# Side-chain substitutions in a minibinder against SigW

The target is the bacterial ECF RNA polymerase sigma factor SigW.

Target sequence: MKVSEVSDLVNVHGKNIYNFCRQLTKNKEDADELYQDTFLKAIELCHRIDKGNNPKSYLLSIAVKLWKNRKRKYAWRERIVAMESYQDEIDYDQNQCVNVQTPEDELLEKEWQGIVAKTVGDLKEEYRIPMYLYYTAELSLKEISRILFLPEGTVKSRLYKARNEVKKYLEVKGYGR

Starting binder sequence: MVKILVKFLLHPEKATKEEKKEIKKFLKKNYKKHGVHNPSAFFKAIEEIIEENKEEVTEEEYRKAMEIIEEHFKRAKQ

Predicted complex (target, then binder):
């Protein structure tokens, strides 16, 4: 694809990709940087993007790869930095995965969606990422399979287990009725 | 900087590690000013730098880079 065509893909899919970045990184500053890096990388790789072969999923594969690389570096960095700086990140981490202000009659549903989003955010990565790719990024099982290098059956099983974990958590909290 | 940005627009696959680092710094500075979600802010900032430093690029490089930038804004108006 040409550079201008890639930028158009980012315009069209940008909200979904950004929301995915927010859910992965769990704070605005890291999400902004991940989204920016995804855009730059997509331009760098524009000649590899096939318009006819699901370019949205290719953009999300870039975001996932970049996030995994950053998380590995961040984990190494946290072992060192944990002795130095402890208190700066507390305010961002807890509750701000998905939060949309909408009409009043949807408010209870949005509060419920926020609780589900936080519960998904607490899942292990092998469950959390497929949930985001499926529900936030709106990808098919086949597309998620390609991004994660997993059989479709494994993706389906992980989604099923992830939904059951969320349901179980919500039932303990009294929301599952 | 203008040569790096023009090269990136015309030949993004040929950007070196060092050049990509500079582009990322440019983007980070620009996003503070114009917002992170907006590819148009990126192209607008590049357009401004090219116009301020026209003498550092060839006429053909200028024309091709501006064609890409204009095509982006044309698509963004859809």
């Amino acid at each position: 694809m040409k550079v201008s065509e890639v930028s158009d893909l980012v315009n069209v899919h940008g909200k979904n990709i950004y929301n995915f970045c927010r859910q992965l990184t769990k704070n605005k500053e890291d999400a902004d940087e991940l989204y920016q890096d995804t855009f730059l990388k997509a331009i760098e790789l524009c000649h590899r993007i096939d318009k006819g072969n699901n370019p949205k999923s290719y953009l999300l594969s870039i975001a996932v790869k970049l996030w995994k690389n950053r998380k590995r570096k961040y984990a190494w960095r946290e072992r060192i930095v944990a002795m130095e700086s402890y208190q700066d990140e507390i305010d961002y981490d807890q509750n701000q995965c998905v939060n949309v202000q909408t009409p009043e009659d949807e408010l209870l549903e949005k509060e419920w969606q926020g609780i589900v989003a936080k519960t998904v955010g607490d899942l292990k990565e092998e469950y959390r990422i497929p949930m985001y790719l499926y529900y936030t990024a709106e990808l098919s099982l086949k597309e998620i399979s390609r991004i994660l290098f997993l059989p479709e059956g494994t993706v389906k099983s992980r989604l099923y287990k992830a939904r059951n974990e969320v349901k179980k958590y919500l039932e303990v909290k009294g929301y599952g009725r | 900087m203008v040569k790096i940005l023009v090269k990136f627009l015309l030949h993004p696959e040929k950007a070196t590690k060092e050049e990509k680092k500079e582009i990322k710094k440019f983007l980070k500075k620009n996003y503070k000013k114009h917002g992170v979600h907006n590819p148009s802010a990126f192209f607008k900032a590049i357009e401004e730098i090219i116009e301020e430093n026209k003498e550092e690029v060839t006429e053909e490089e200028y024309r091709k880079a501006m064609e890409i930038i204009e095509e982006h804004f044309k698509r963004a108006k859809q």

All structures and binding effects described here are computed, not measured.

## 1. Binder position 75

The first step puts threonine in place of Arg75, which rests against the target's Ser4 and Asp8. Predicted affinity is essentially unchanged, and the starting design remains the parent. Threonine reaches only Asp8, suggesting that the Ser4 contact matters little here.

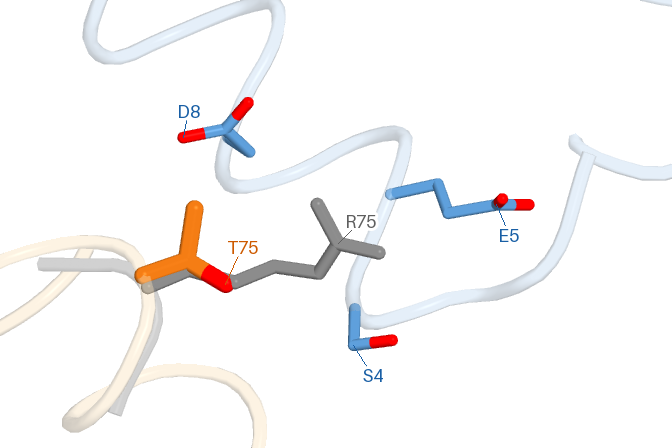
Threonine (orange) in place of Arg75 (gray), with target Ser4, Glu5 and Asp8 (blue). Each close-up shows one of several predicted models, with close polar atoms joined by dashes; the discussion ignores those that don't recur across predictions.

## 2. Binder position 31

Tryptophan goes in place of Tyr31, a helix 2 residue touching target Gln36. The variant is predicted to bind more tightly and becomes the parent. Tryptophan keeps Gln36 and adds target Tyr35, so its larger ring probably buries more surface.

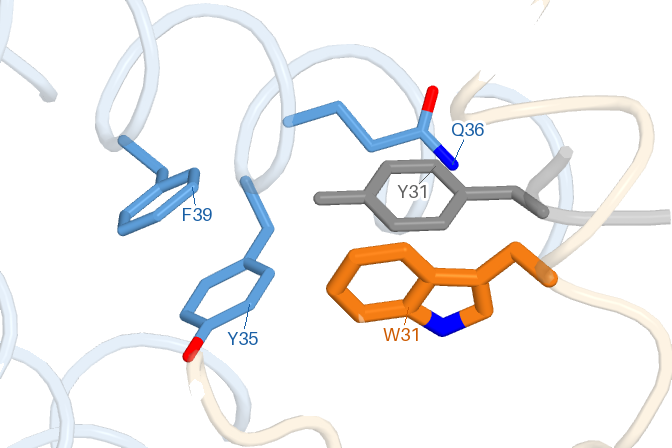
Tryptophan in place of Tyr31, with target Tyr35, Gln36 and Phe39.

## 3. Binder positions 28 and 72

This step puts arginine in place of Lys28, which grazes target Gln36, and phenylalanine in place of His72, which hydrogen-bonds to target Ser7. The calculation shows no clear preference, so the parent stays. Arg28 forms salt bridges with target Glu33 and Asp37, but binder Lys24 loses Glu33, and Phe72 meets Ser7 without a hydrogen bond. Gains and losses may cancel.

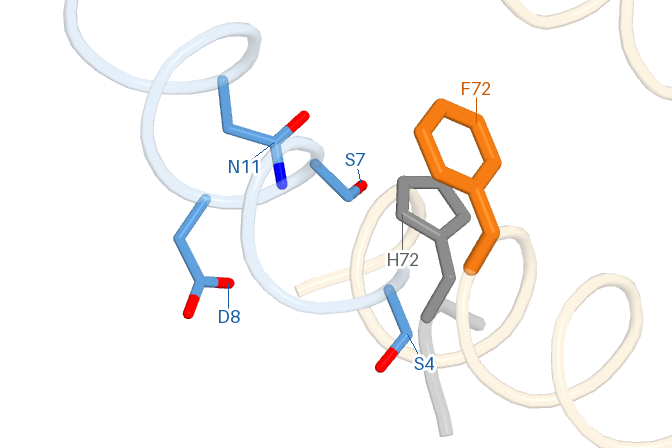
Phenylalanine in place of His72, with target Ser4, Ser7, Asp8 and Asn11.

## 4. Binder position 71

Arginine is tried in place of Glu71, which pairs with target Lys2 and touches Ser4. Predicted affinity is lower, and the substitution is dropped. Arginine hydrogen-bonds to Ser4, but reversing the charge removes the Lys2 salt bridge, the likely cost.

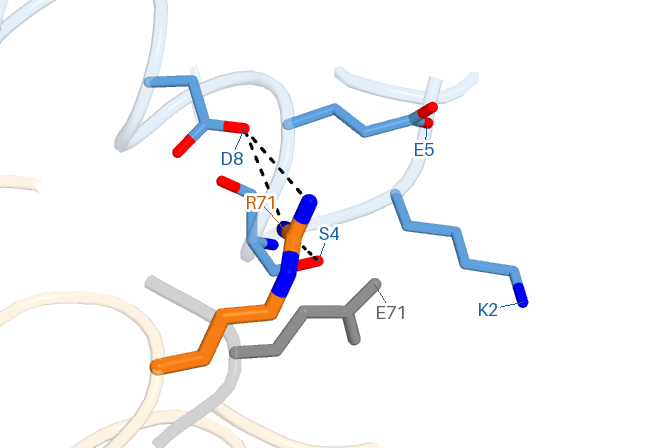
Arginine in place of Glu71, with target Lys2, Ser4, Glu5 and Asp8.

## 5. Binder positions 12, 20 and 75

Glycine goes in place of Pro12, arginine in place of Lys20 and lysine in place of Arg75. On the target, Pro12 touches Val3 and Ile43, Lys20 pairs with Glu44, and Arg75 lies along Ser4, Glu5 and Asp8. The variant greatly underperforms in silico and is discarded. Arg20 retains the Glu44 salt bridge, whereas Gly12 and Lys75 only graze the target. Lost packing and a looser loop may both contribute.

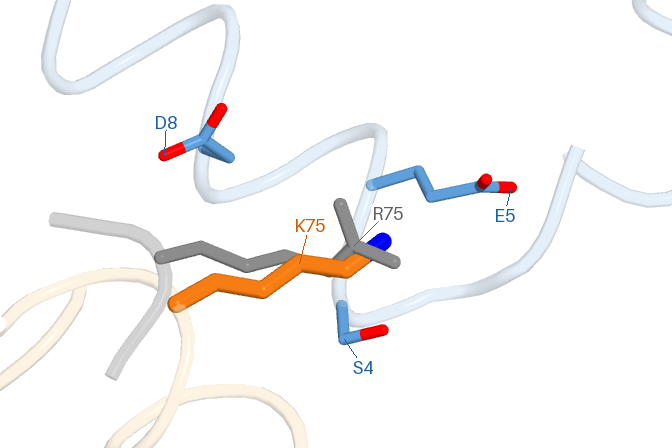
Lysine in place of Arg75, with target Ser4, Glu5 and Asp8.

## 6. Binder position 28

Arginine in place of Lys28, which skims target Gln36, is now tested alone. Predicted affinity holds level, and the parent is retained. Arg28 again bridges to target Glu33 and Asp37 while binder Lys24 loses Glu33, apparently exchanging partners for little gain.

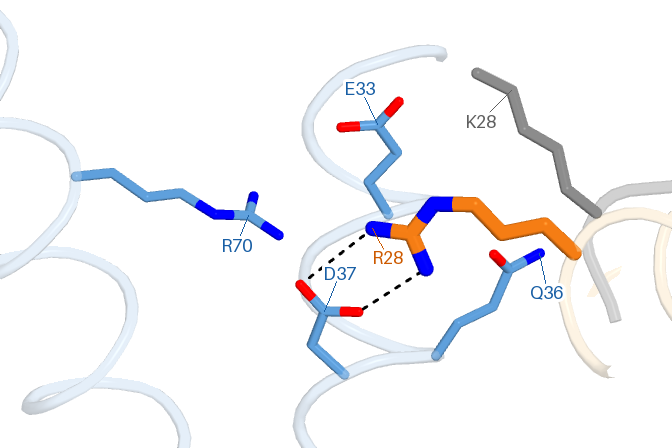
Arginine in place of Lys28, with target Glu33, Gln36, Asp37 and Arg70.

## 7. Binder positions 37 and 75

Isoleucine in place of His37 accompanies lysine in place of Arg75. His37 contacts target Tyr18 and Tyr35, and Arg75 pairs with target Glu5. The variant performs much like the parent in silico and is not adopted. Ile37 loses a backbone hydrogen bond but still meets both tyrosines, and Lys75 keeps the salt bridge, which may explain the tolerance.

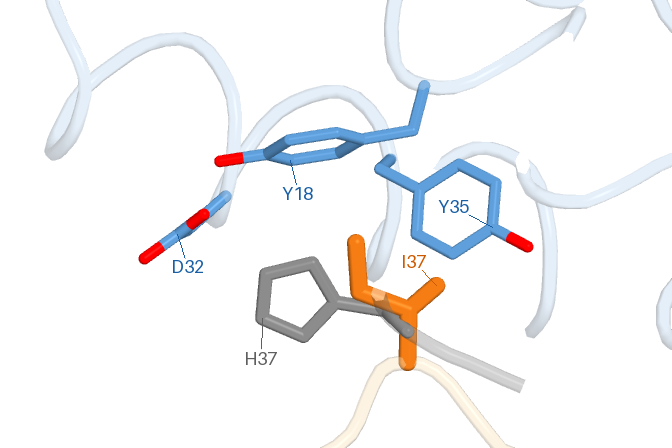
Isoleucine in place of His37, with target Tyr18, Asp32 and Tyr35.

## 8. Binder positions 13, 24 and 76

The substitutions are leucine in place of Glu13, glutamine in place of Lys24 and leucine in place of Ala76. Lys24 forms salt bridges with target Glu33 and Asp37, while the others hardly reach the target. The modelled interface deteriorates sharply, and the parent stands. The leucines meet target Glu44 and Asn11, respectively, and Gln24 hydrogen-bonds to Asp37. Losing the salt bridges is a plausible cause, though not an isolated one.

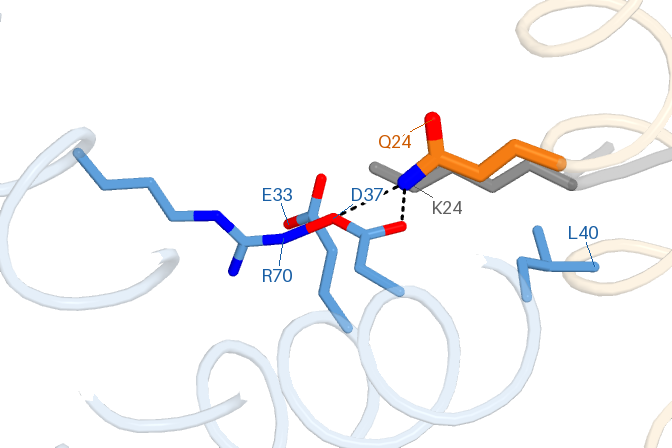
Glutamine in place of Lys24, with target Glu33, Asp37, Leu40 and Arg70.

## 9. Binder positions 12, 35 and 68

This step combines isoleucine in place of Pro12, aspartate in place of Gly35 and leucine in place of Ile68. Pro12 and Ile68 share target Val3, Pro12 also touches Ile43, and Gly35 has no lasting contact. The design is predicted to bind far more weakly and is set aside. Leu68 keeps Val3, Asp35 finds no partner, and Ile12 shifts to target Glu44. Replacing proline and glycine may disturb the shapes of their loops.

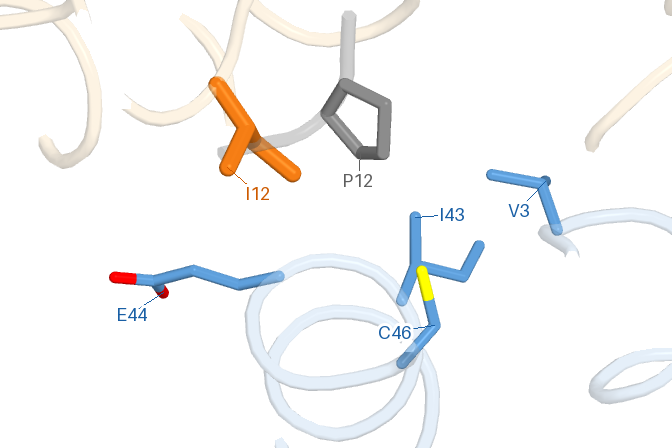
Isoleucine in place of Pro12, with target Val3, Ile43, Glu44 and Cys46.

## 10. Binder positions 8 and 40

Methionine goes in place of Phe8, which covers target Leu40 and Ile43, and glycine in place of Ser40, which has no stable target partner. The pair is strongly disfavored by the calculation and is dropped. Met8 holds only Ile43, and binder Leu27 also loses Leu40. Poorer hydrophobic coverage could be responsible, as could glycine destabilizing helix 3.

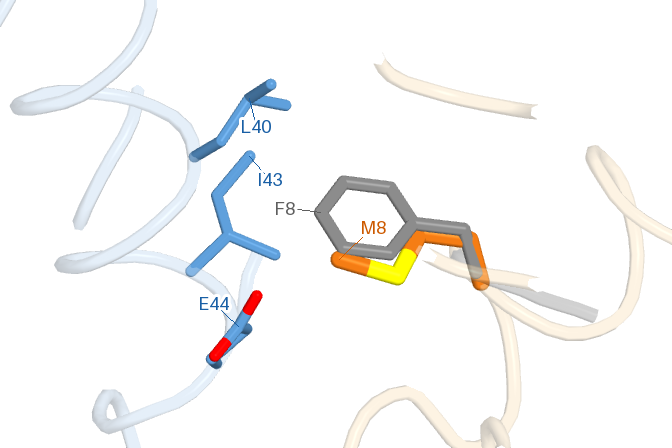
Methionine in place of Phe8, with target Leu40, Ile43 and Glu44.

## 11. Binder positions 42 and 71

Leucine is tried in place of Phe42, which sits against target Phe39, with methionine in place of Glu71, the partner of target Lys2. Predicted affinity is much lower, so neither is kept. Leu42 still touches Phe39, but binder Pro39 no longer does, and Met71 cannot form the salt bridge. Either loss may matter.

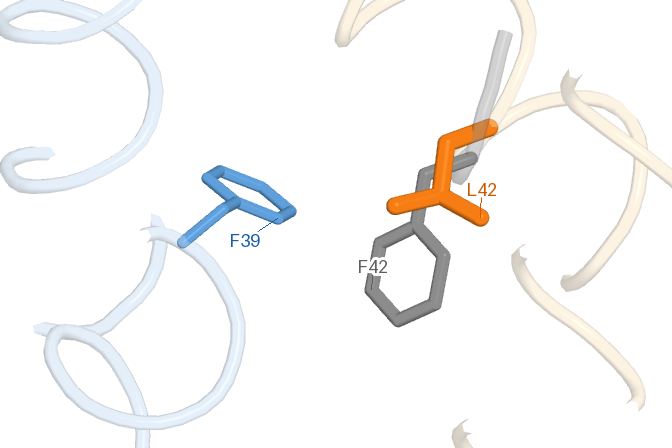
Leucine in place of Phe42, with target Phe39 and the old binder overlaid on the new pose.

## 12. Binder positions 36, 71 and 72

Serine goes in place of Val36, aspartate in place of Glu71 and phenylalanine in place of His72. Val36 has no persistent contact in the parent, while Glu71 and His72 engage target Lys2 and Ser7, respectively. The modelled interface improves, and all three carry forward. Ser36 brushes target Tyr35, Asp71 keeps Lys2 and hydrogen-bonds to target Ser4, and Phe72 spreads over target Ser4, Ser7 and Asp8. Binder His37 also gains target Gly14 and Lys15. Broader contact probably helps, but no single substitution can be credited.

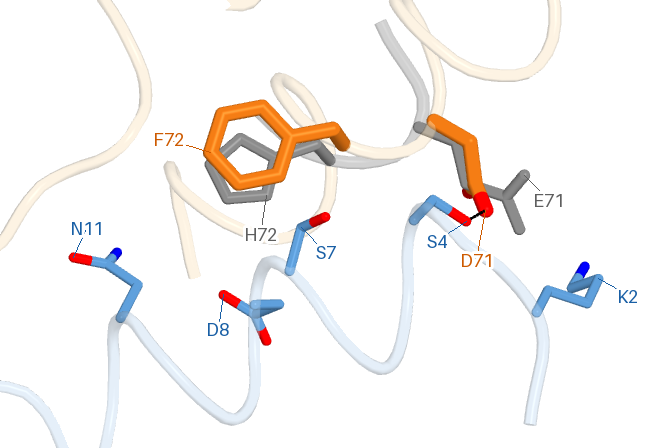
Phenylalanine in place of His72 and aspartate in place of Glu71, with target Lys2, Ser4, Ser7, Asp8 and Asn11.

## 13. Binder positions 27 and 28

Alanine in place of Leu27 is paired with arginine in place of Lys28. Leu27 contacts target Gln36, Phe39 and Leu40, whereas Lys28 only brushes Gln36. This variant outperforms the parent in silico and replaces it. Ala27 makes little contact, but Arg28 bridges to target Glu33 and Asp37 and now hydrogen-bonds to Gln36. Since arginine was neutral earlier, it may benefit from a smaller neighbor or from the substitutions of step 12.

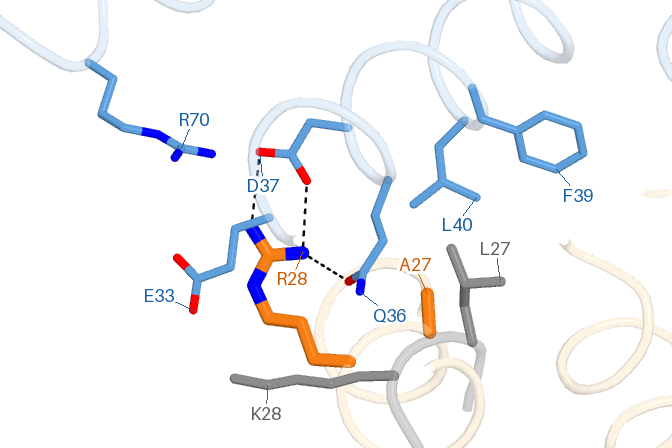
Arginine in place of Lys28 and alanine in place of Leu27, with target Glu33, Gln36, Asp37, Phe39, Leu40 and Arg70.

## 14. Binder positions 28 and 72

Lysine returns in place of Arg28, which engages target Glu33, Gln36 and Asp37, and histidine in place of Phe72, which lies on target Ser7. The reversion is predicted to bind more weakly and is not kept. His72 regains its hydrogen bond, but Lys28 forms no salt bridge, and binder Trp31 loses target Tyr35. The losses seem to outweigh the gain.

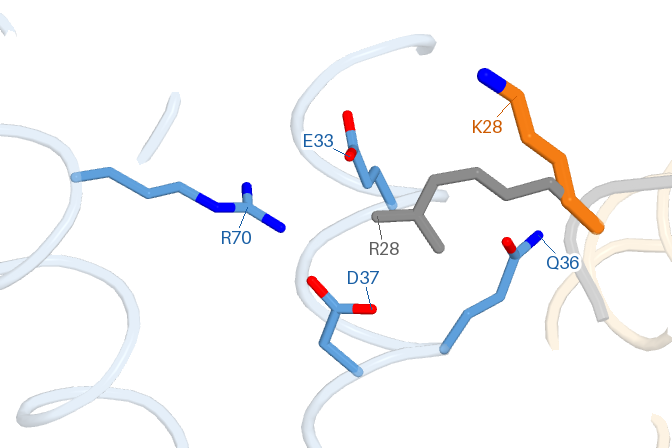
Lysine in place of Arg28, with target Glu33, Gln36, Asp37 and Arg70.

## 15. Binder positions 9, 13 and 68

This step puts isoleucine in place of Leu9, phenylalanine in place of Glu13 and lysine in place of Ile68. Of these, only Ile68 makes firm contact, with target Val3. The calculation strongly disfavors the set, leaving the parent unchanged. Ile9 stays peripheral and Phe13 reaches target His47, but Lys68 and binder Pro12 both lose Val3. Uncovering this nonpolar residue is one likely penalty.

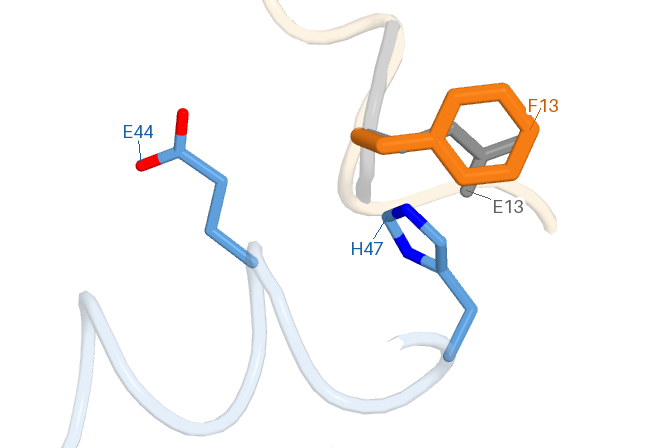
Phenylalanine in place of Glu13, with target Glu44 and His47.

## 16. Binder positions 27, 32 and 78

Tyrosine goes in place of Ala27, isoleucine in place of Lys32 and arginine in place of Gln78. Ala27 skims target Gln36 and Leu40, and the others make little or no contact. Predicted affinity is lower, and the variant is discarded. Ile32 and Arg78 remain peripheral. Tyr27 presses on Gln36 and Leu40 and hydrogen-bonds to the Gln36 backbone, yet binder Pro12 and Ile23 lose target Ile43 and Leu40, respectively. The bulky ring may displace neighboring packing.

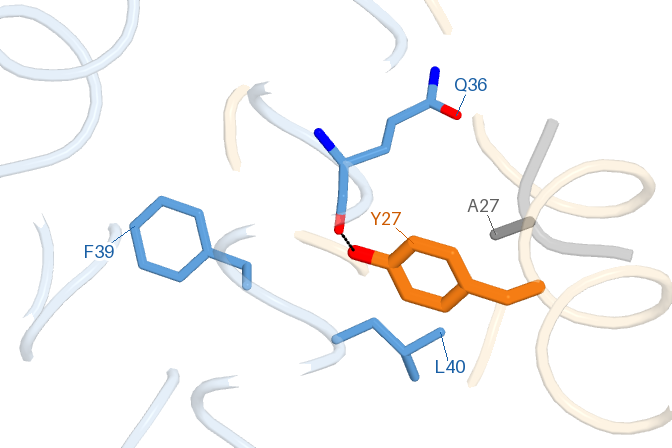
Tyrosine in place of Ala27, with target Gln36, Phe39 and Leu40.

## 17. Binder position 72

Leucine is tested in place of Phe72, which rests on target Ser7. The modelled interface deteriorates, so phenylalanine stays. Leu72 touches target Ser4 and Ser7, so local contacts do not explain the result. Farther away, binder Arg28 loses its hydrogen bond and Trp31 leaves target Tyr35, hinting at a shifted pose.

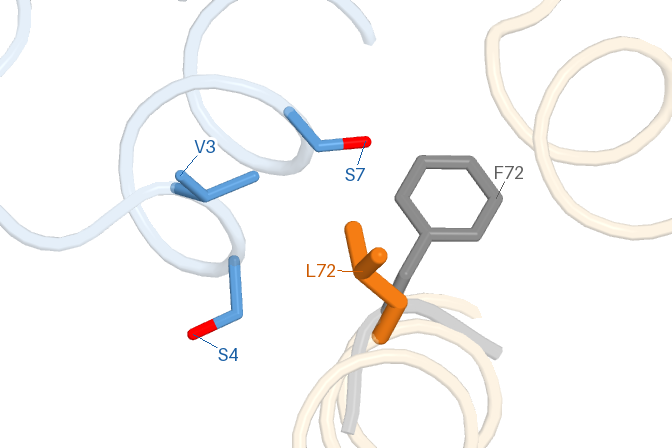
Leucine in place of Phe72, with target Val3, Ser4 and Ser7.

## The resulting design and what the predictions favor

The best design comes from step 13 and is predicted to bind far more tightly than the start. It carries the new residues Ala27, Arg28, Trp31, Ser36, Asp71 and Phe72.

Final binder sequence: MVKILVKFLLHPEKATKEEKKEIKKFARKNWKKHGSHNPSAFFKAIEEIIEENKEEVTEEEYRKAMEIIEDFFKRAKQ

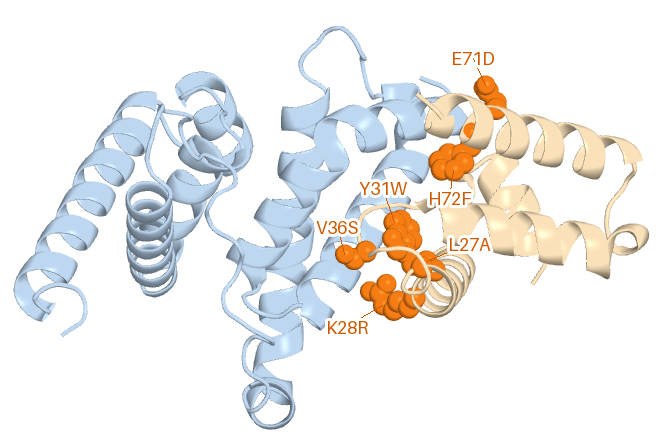
The final complex, with the target pale blue, the binder pale orange and side chains that differ from the start as orange spheres.

The predictions favor a nonpolar core in which binder Phe8, Pro12, Ile23, Pro39, Phe42 and Ile68 cover target Val3, Phe39, Leu40 and Ile43. Single substitutions support large aromatic rings beside it: tryptophan at binder position 31 against target Tyr35 and Gln36, and phenylalanine over leucine at 72 against target Ser7.

They also favor complementary charges. Binder Lys24 and Arg28 face the acidic patch of target Glu33 and Asp37, with arginine favored in combination with a small Ala27. An acidic residue suits binder position 71 near target Lys2 and Ser4, although its salt bridge is absent from the final model. Binder positions 37 and 75 appear more tolerant.

The calculation disfavors arginine at binder position 71. On the less direct evidence of combined substitutions, it also argues against replacing Pro12, shrinking Phe8 or Phe42, neutralizing Lys24, or placing a charge at 68 or a bulky ring at 27.